# Interface review of a minibinder for a Thermotogota DUF3795 protein

Target, a DUF3795 domain-containing protein from Thermotogota, possibly one domain of it: MEELGFCGIDCTVCPAYQATIRNDAAMREKTAAEWTKMFGNDFEMEDIVCYGCQEREKPVFGYCDKCRVRLCALERGVLTCAECSDYVCEKLAEFYEQVPQEKARMDKRHEVFLRSQRPE

Starting binder, 72 residues: GPPSSAEREELFEAAREVMAEARRLDPSVLDGPNPEFFILYHQMRSAYEQGDLEEAREYVERMRELLRRLAQ

Backbone model:
């Protein structure tokens, strides 16, 4: 099953996502400790929950909950940002400066989307 | 070969130092509307787990570049 975020980030490599879909308490606890050290917040294992960037009803992790790209995509109702008429917007361009591999993947997806929009 | 525990400690401490300074300058960038630092951390960790220490270090440098923009 493909688990891309709206921007093209692979959710399947995220420990919060993996701990959630596996219901793995040990992984949650380890992730909470690691992220507490890294980010300076006091994460508890109950904070380590994420059903994936595209989830609308079930919880996502707090950083994902505030992401400008995700919030825009949810408001517009697109499948991913590759299926948005404003691809690549300013938000995405800034993001993709940091993650060029994800842009390359999404560019290909956008090309497929544009072809699917042709009449005939 | 896989990174040593000393190389891991150096890599993750470098990232933690960037996050600490970013939080000091503007706490909202770590938990605000644009999680660029979190995404860079995610990519760094993924590279490290795959054994690619050089790629992981490149993501730390991108975190430092982002930090410099924040400080402007």
């Amino acid at each position: 099953m493909e688990e891309l975020g709206f921007c093209g980030i692979d959710c399947t490599v995220c420990p919060a996502y993996q701990a959630t879909i596996r219901n793995d308490a040990a992984m949650r606890e380890k992730t909470a400790a690691e992220w507490t050290k890294m980010f300076g917040n006091d994460f508890e294992m109950e904070d380590i929950v994420c059903y994936g960037c595209q989830e609308r009803e079930k919880p996502v992790f707090g950083y994902c909950d505030k992401c400008r790209v995700r919030l825009c995509a949810l408001e517009r109702g697109v499948l991913t940002c590759a299926e948005c008429s404003d691809y690549v917007c300013e938000k995405l361009a800034e993001f993709y400066e940091q993650v060029p591999q994800e842009k390359a993947r999404m560019d290909k997806r956008h090309e497929v989307f544009l072809r699917s929009q042709r009449p005939e | 070969g896989p990174p040593s525990s000393a190389e891991r400690e150096e890599l993750f401490e470098a990232a933690r130092e960037v996050m600490a300074e970013a939080r000091r300058l503007d706490p909202s960038v770590l938990d605000g509307p644009n999680p660029e630092f979190f995404i860079l951390y995610h990519q760094m960790r993924s590279a490290y787990e795959q054994g690619d220490l050089e790629e992981a270090r490149e993501y730390v440098e991108r975190m430092r570049e982002l930090l410099r923009r924040l400080a402007q």

The site centred on the target's hydrophobic W35, M38, F39, F61 and Y63, with I9 and F95 nearby and charged residues including E34, E94, E97 and E102 around them. The binder's first helix lay along M38 and F39, its third reached across the site, and its second helix and following loop met K66 and R68.

All structures and outcomes here were computed from modelled interfaces, not measured. Each trial was compared with the parent sequence, the best design up to that point.

## Trial 1: F38→M

Binder F38, in helix 3, nestled among target W35, F39, F61 and Y63. In a word, predicted binding with methionine was worse, and by a wide margin. The model could not place this variant reliably, so its contacts were unknown. A flexible chain may have been a poor substitute for a rigid ring among aromatics.

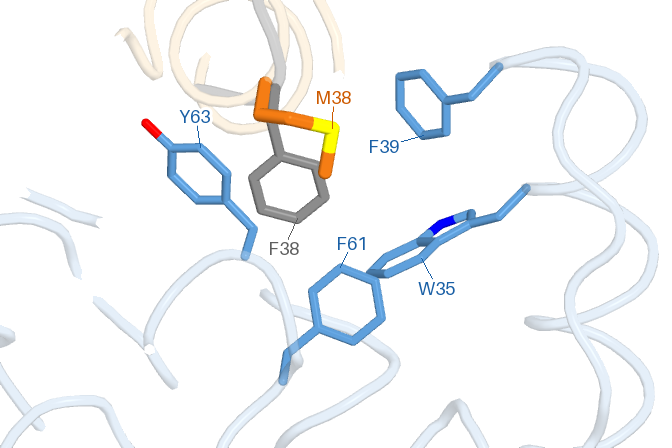
F38→M beside target W35, F39, F61 and Y63, with the old side chain gray, the new one orange and target residues blue. Here and below, any dashes link polar atoms that lie close in one sampled model; the text goes by what most predictions agree on, which may be fewer bonds.

## Trial 2: R69→K

Binder R69, in helix 4, formed a salt bridge with target E97. With lysine, engagement was predicted to be enhanced, and this variant became the parent sequence. K69 kept the positive charge but only grazed E97. The contacts did not explain the gain, though it suggested that the bridge was dispensable.

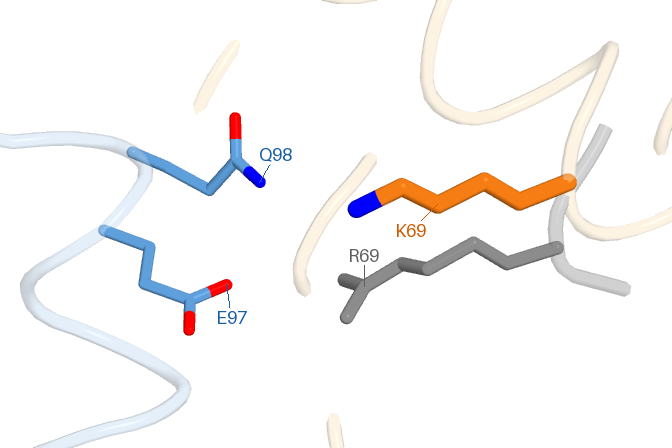
R69→K with target E97 and Q98.

## Trial 3: R8→F + E36→R

Binder R8, in helix 1, made a salt bridge with target E34, while E36, in helix 3, brushed target E94 and Q98. The variant was predicted to bind more avidly than the parent sequence, and both mutations were carried forward.

F8 hardly reached E34, but R36 lay against E94 and Q98 and formed a salt bridge with E94. Binder N34 gained a hydrogen bond to E94, and binder F12 gained contact with target E34 and K37. Replacing a like charge near E94 with an opposite one plausibly helped, although neither mutation was tested alone.

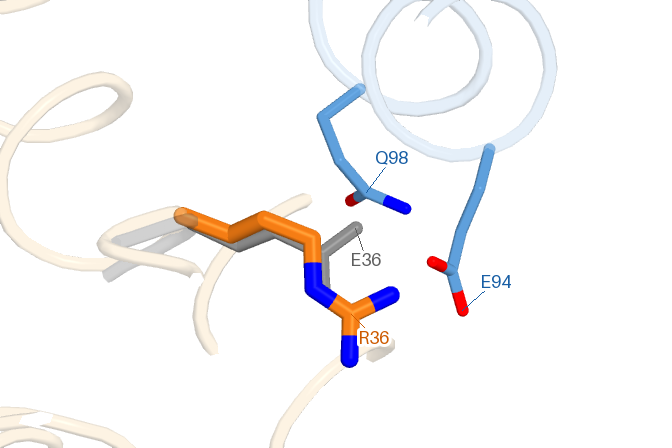
E36→R with target E94 and Q98.

## Trial 4: F38→G + Y41→I

Binder F38 occupied the aromatic cluster, and Y41, a turn further along, hydrogen-bonded to target E34 and rested against M38 and F39. According to the prediction, this variant bound far worse than the parent sequence. G38 scarcely met F39, while I41 kept the hydrophobic contacts without the hydrogen bond. Vacating the cluster probably hurt, but either change could have contributed.

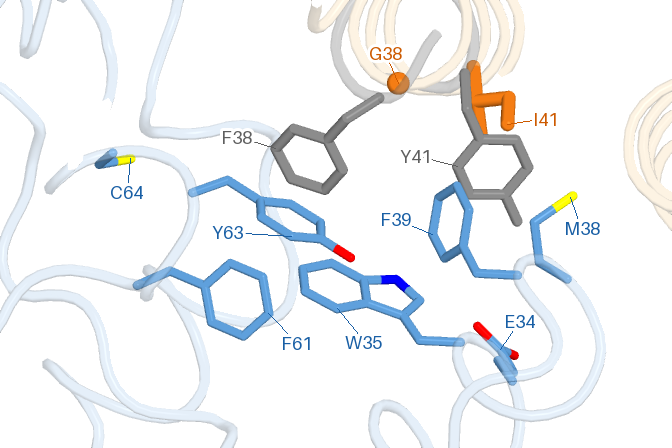
F38→G + Y41→I with target E34, W35, M38, F39, F61 and Y63.

## Trial 5: Y41→K + R45→F

Binder Y41 and R45, both in helix 3, held target E34 through a hydrogen bond and a salt bridge respectively. With both replaced, modelled binding dropped sharply. No dependable arrangement of the complex emerged. Possible causes included putting a charge beside target M38 and F39 and removing the arginine opposite E34.

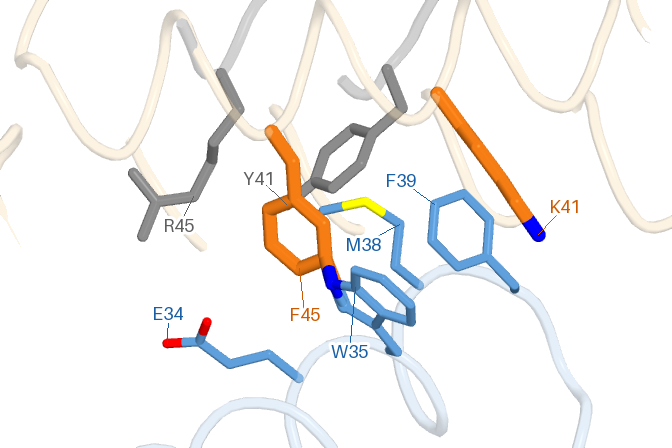
Y41→K + R45→F with target E34, W35, M38 and F39.

## Trial 6: F8→R + N34→A

Binder F8 skimmed target E34, and N34, in the loop before helix 3, hydrogen-bonded to target E94. The predicted verdict was much worse. Neither new residue kept a consistent contact, so restoring R8 did not restore its salt bridge. Alanine's inability to bond with E94 through its side chain was a plausible cause, though not an isolated one.

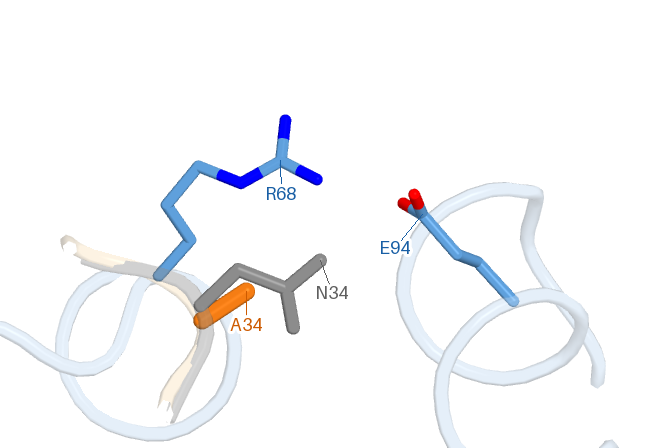
N34→A with target R68 and E94.

## Trial 7: R45→E

Binder R45 paired with the carboxylate of target E34. With glutamate there, engagement was expected to be severely impaired. E45 found no lasting partner, and binder Y41 also lost its hydrogen bond to E34. This single mutation suggested that the acidic spot favored a positive charge opposite it.

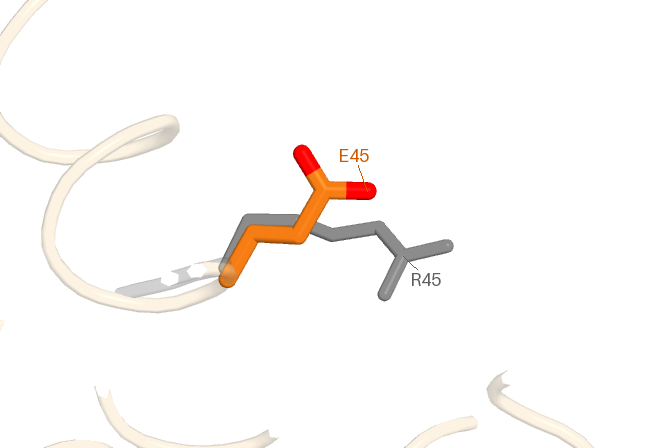
R45→E, with the old binder overlaid on the new pose and no target residue near enough to draw.

## Trial 8: L30→F + F38→S

Binder L30, in helix 2, lightly touched target F39 and Y63, at the edge of the cluster around binder F38. The variant was predicted to bind far less avidly than the parent sequence. Both new residues met F39, but S38 lacked the contacts with W35, F61 and Y63. A ring at position 30 apparently could not make up for a small polar residue at 38.

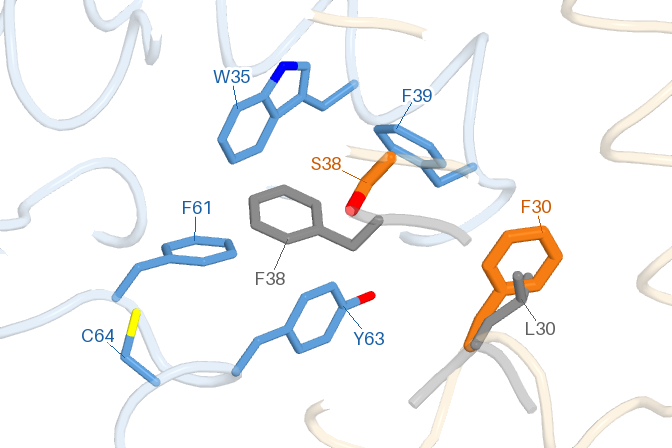
L30→F + F38→S with target W35, F39, F61 and Y63.

## Trial 9: F38→Y + E55→D

Binder F38 sat among the target's aromatics, while E55, in helix 4, just reached target Q101. The prediction put this variant far below the parent sequence. Y38 retained the same neighbours, and the shorter D55 lost touch with the target. Burying a hydroxyl may have been costly, but the contacts neither established that nor cleared D55.

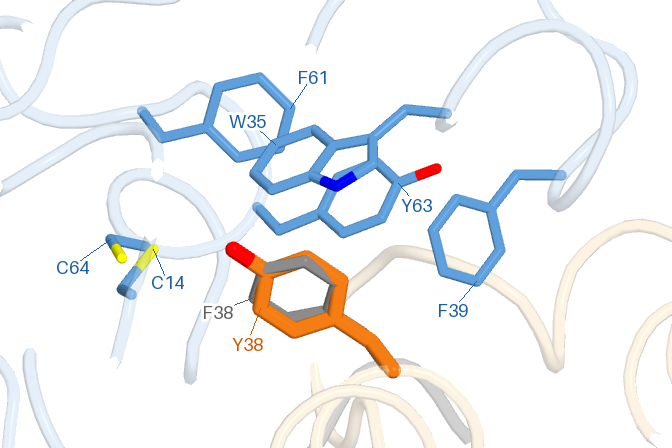
F38→Y with target W35, F39, F61 and Y63.

## Trial 10: P35→F

Binder P35, in the loop before helix 3, rested against target C67. With phenylalanine, binding fell steeply, per the model. F35 met Y63 instead, and the backbone hydrogen bonds from binder D31 to target K66 and binder P33 to target R68 disappeared. Proline's compact, constrained ring probably helped hold this stretch in register.

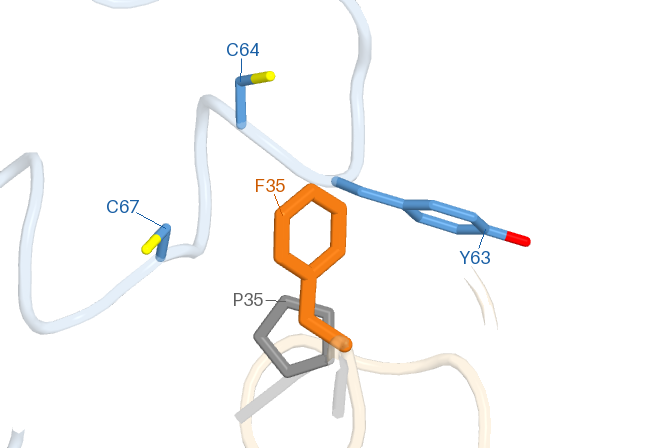
P35→F with target Y63, C64 and C67.

## Trial 11: R16→N

Binder R16, in helix 1, leaned on target M38. Summed up briefly, asparagine was predicted to be far worse. N16 still touched M38, but binder R23 moved its hydrogen bond from the backbone of target F39 to that of M38, and binder D31 lost contacts with Y63 and K66. The shorter residue, less suited to a helix, may have shifted the binder's seating.

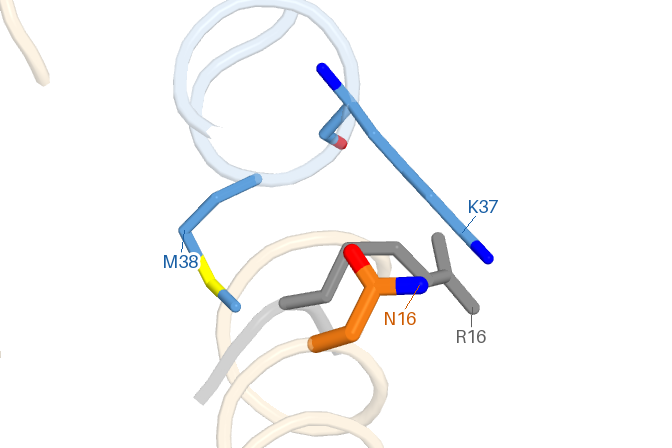
R16→N with target K37 and M38.

## Trial 12: R16→K + R36→M

Binder R16 contacted target M38, while R36 lay along Q98 and formed a salt bridge with E94. Taking on both mutations was expected to impair engagement, and the parent sequence stayed. K16 preserved the M38 contact. M36 touched F95 and Q98 but gave up E94, as did binder N34. Hydrophobic contact seemed a poor trade for those polar bonds, although K16 may have shared the blame.

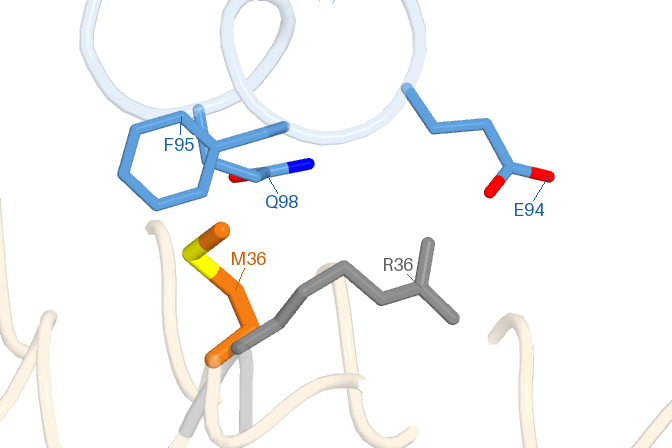
R36→M with target E94, F95 and Q98.

## Trial 13: L30→R

Binder L30 made only glancing contact with target F39 and Y63. The arginine variant was predicted to bind much less avidly than the parent sequence. R30 made a backbone hydrogen bond with target N41, while binder P33 and N34 lost their bonds to R68 and E94. Leucine may have mattered mainly by positioning the adjoining loop.

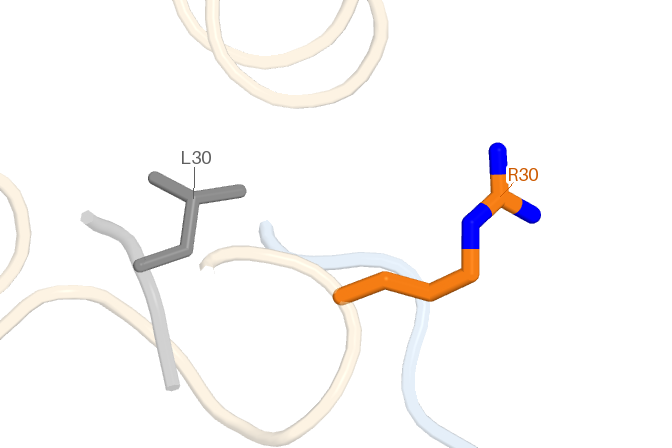
L30→R, with the old binder superimposed on the new pose and no target residue within drawing range.

## Trial 14: F12→L + Q43→D

Binder F12, in helix 1, covered target E34, K37 and M38. Binder Q43, in helix 3, touched target I9 and hydrogen-bonded to E102. According to the prediction, binding was far worse than with the parent sequence. L12 only brushed M38, and D43 placed a negative charge near E102. Lost coverage and repulsion were both credible causes.

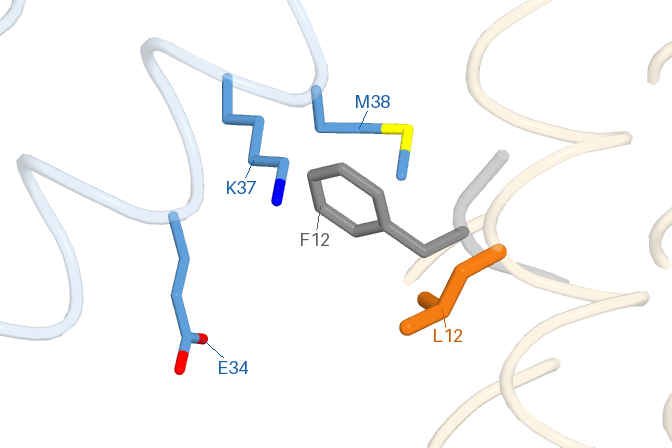
F12→L with target E34, K37 and M38.

## Trial 15: A15→L + N34→I

Binder A15, in helix 1, sat against target M38, and N34 hydrogen-bonded to target E94. With these mutations, computed binding dropped heavily. L15 kept M38, but binder R16 lost it, possibly through crowding. I34 gave up E94 and scarcely reached Y63. As in trial 6, a nonpolar residue at 34 accompanied a large loss without being tested alone.

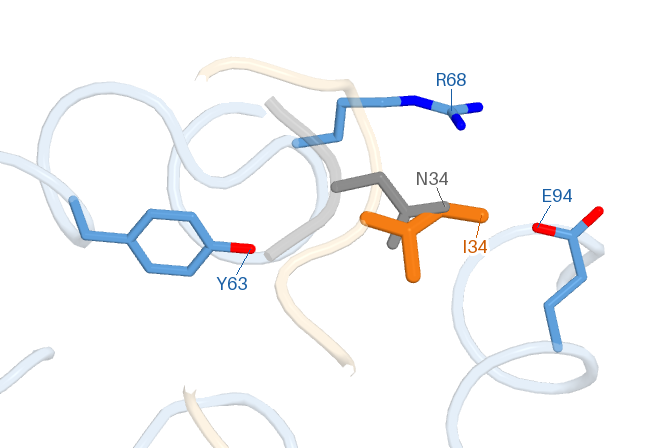
N34→I with target Y63, R68 and E94.

## Trial 16: P33→F + I39→M

Binder P33, in the loop, shared a backbone hydrogen bond with target R68, while I39, in helix 3, fitted against target I9 and F95. The predicted result was much worse. M39 kept both neighbours, whereas F33 had no persistent contact and binder N34 lost E94. This hinted at a disturbed loop, without excluding a poorer fit of methionine.

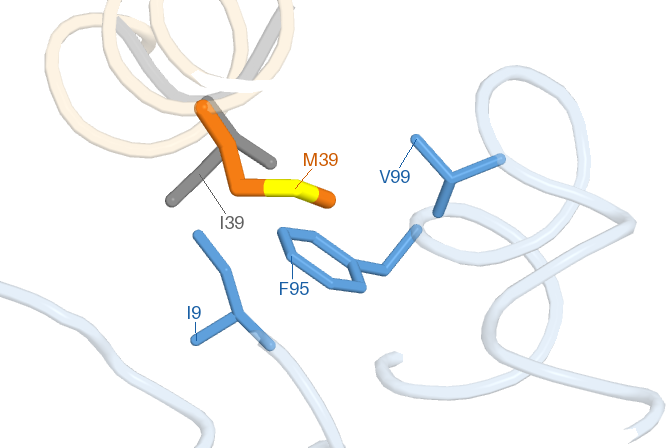
I39→M with target I9, F95 and V99.

## Trial 17: R16→E + F38→L

Binder R16 bordered target M38, and F38 lay within the aromatic cluster. With both replaced, engagement was expected to be greatly impaired. E16 touched K37 and M38, and L38 reached the same aromatics as phenylalanine. Leucine may have filled the space less well, but position 16 had already proved sensitive by itself.

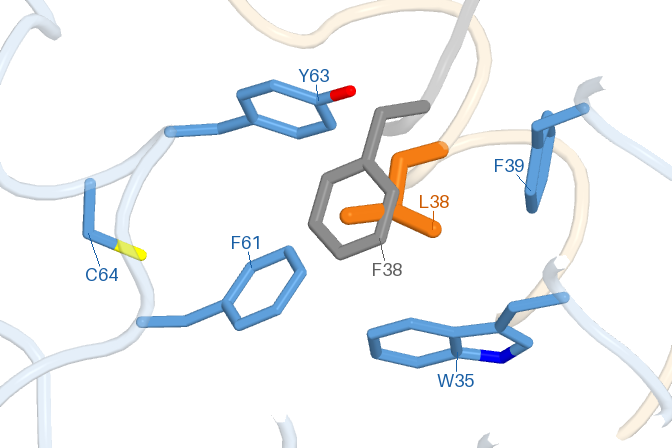
F38→L with target W35, F39, F61 and Y63.

## Trial 18: F12→Y + R16→L

Binder F12 spanned target E34, K37 and M38, with R16 adjoining it on M38. This variant was predicted to bind far less avidly than the parent sequence. Y12 retained only M38, while L16 met K37 and M38. Binder P33 and N34 lost their hydrogen bonds, suggesting that changes in helix 1 were felt across the interface.

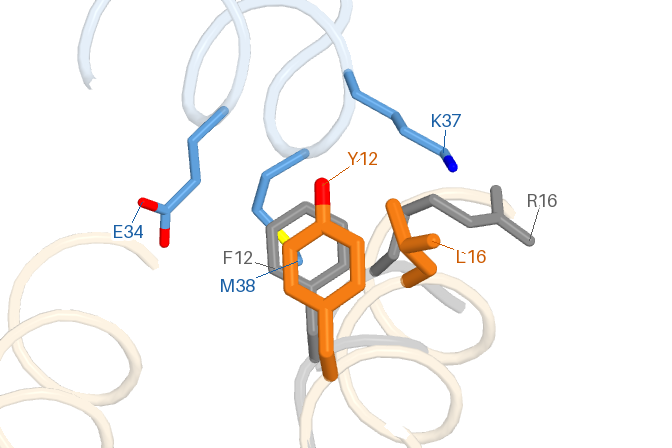
F12→Y + R16→L with target E34, K37 and M38.

## Trial 19: E55→Y

Binder E55 made marginal contact with target Q101. According to the prediction, the tyrosine variant bound worse than the parent sequence. Y55 lay against Q101 and hydrogen-bonded to it, so the contacts did not account for the loss.

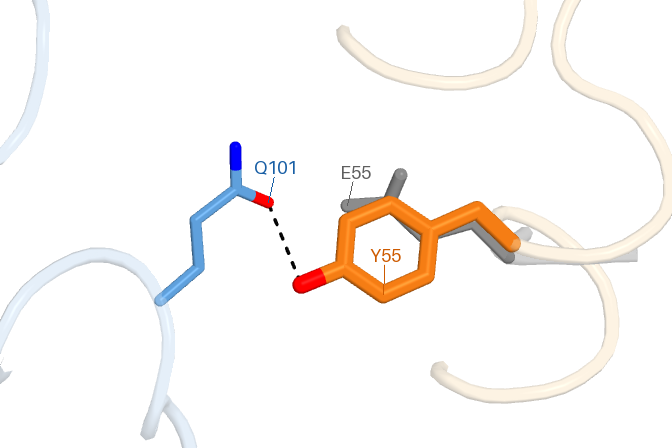
E55→Y with target Q101.

## The final design

The best design came from trial 3 and carried R8→F + E36→R + R69→K. It was predicted to bind far better than the starting binder, with a confidently modelled interface.

Final sequence: GPPSSAEFEELFEAAREVMAEARRLDPSVLDGPNPRFFILYHQMRSAYEQGDLEEAREYVERMRELLRKLAQ

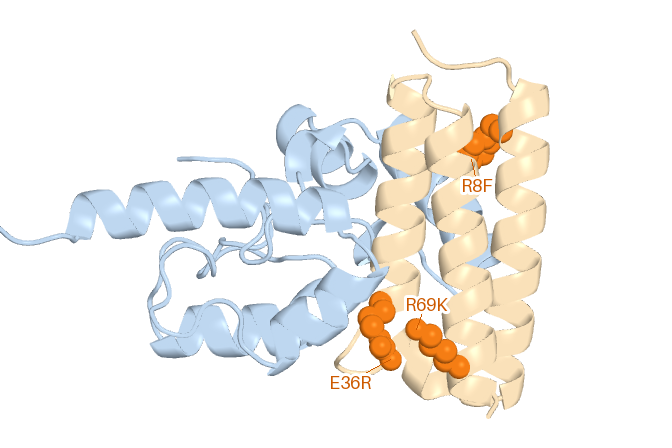
The whole final complex, with the target pale blue, the binder pale orange and side chains changed from the start as orange spheres.

## What this target wants from a binder

The predictions favored phenylalanine at binder position 38, among target W35, F39, F61 and Y63. Every variant replacing it fared far worse, though only methionine was tested alone. Around it, binder F12, A15, R16, M19 and Y41 covered target M38, and I39 met I9 and F95. Arginine remained the preferred residue at 16.

At the acidic rim, the predictions favored positive charges and hydrogen-bond donors: binder R45 and Y41 for target E34, R36 and N34 for E94, and Q43 for E102. Acidic side chains facing those glutamates were best avoided, with the clearest evidence at position 45.

The models also favored keeping binder L30, P33 and P35, which probably shaped the stretch bonding to target K66 and R68. Bulky replacements there accompanied large predicted losses. Extra peripheral contacts were no guarantee of improvement: the predictions preferred lysine at 69 despite a lost salt bridge, and glutamate at 55 over a tyrosine that touched the target more closely.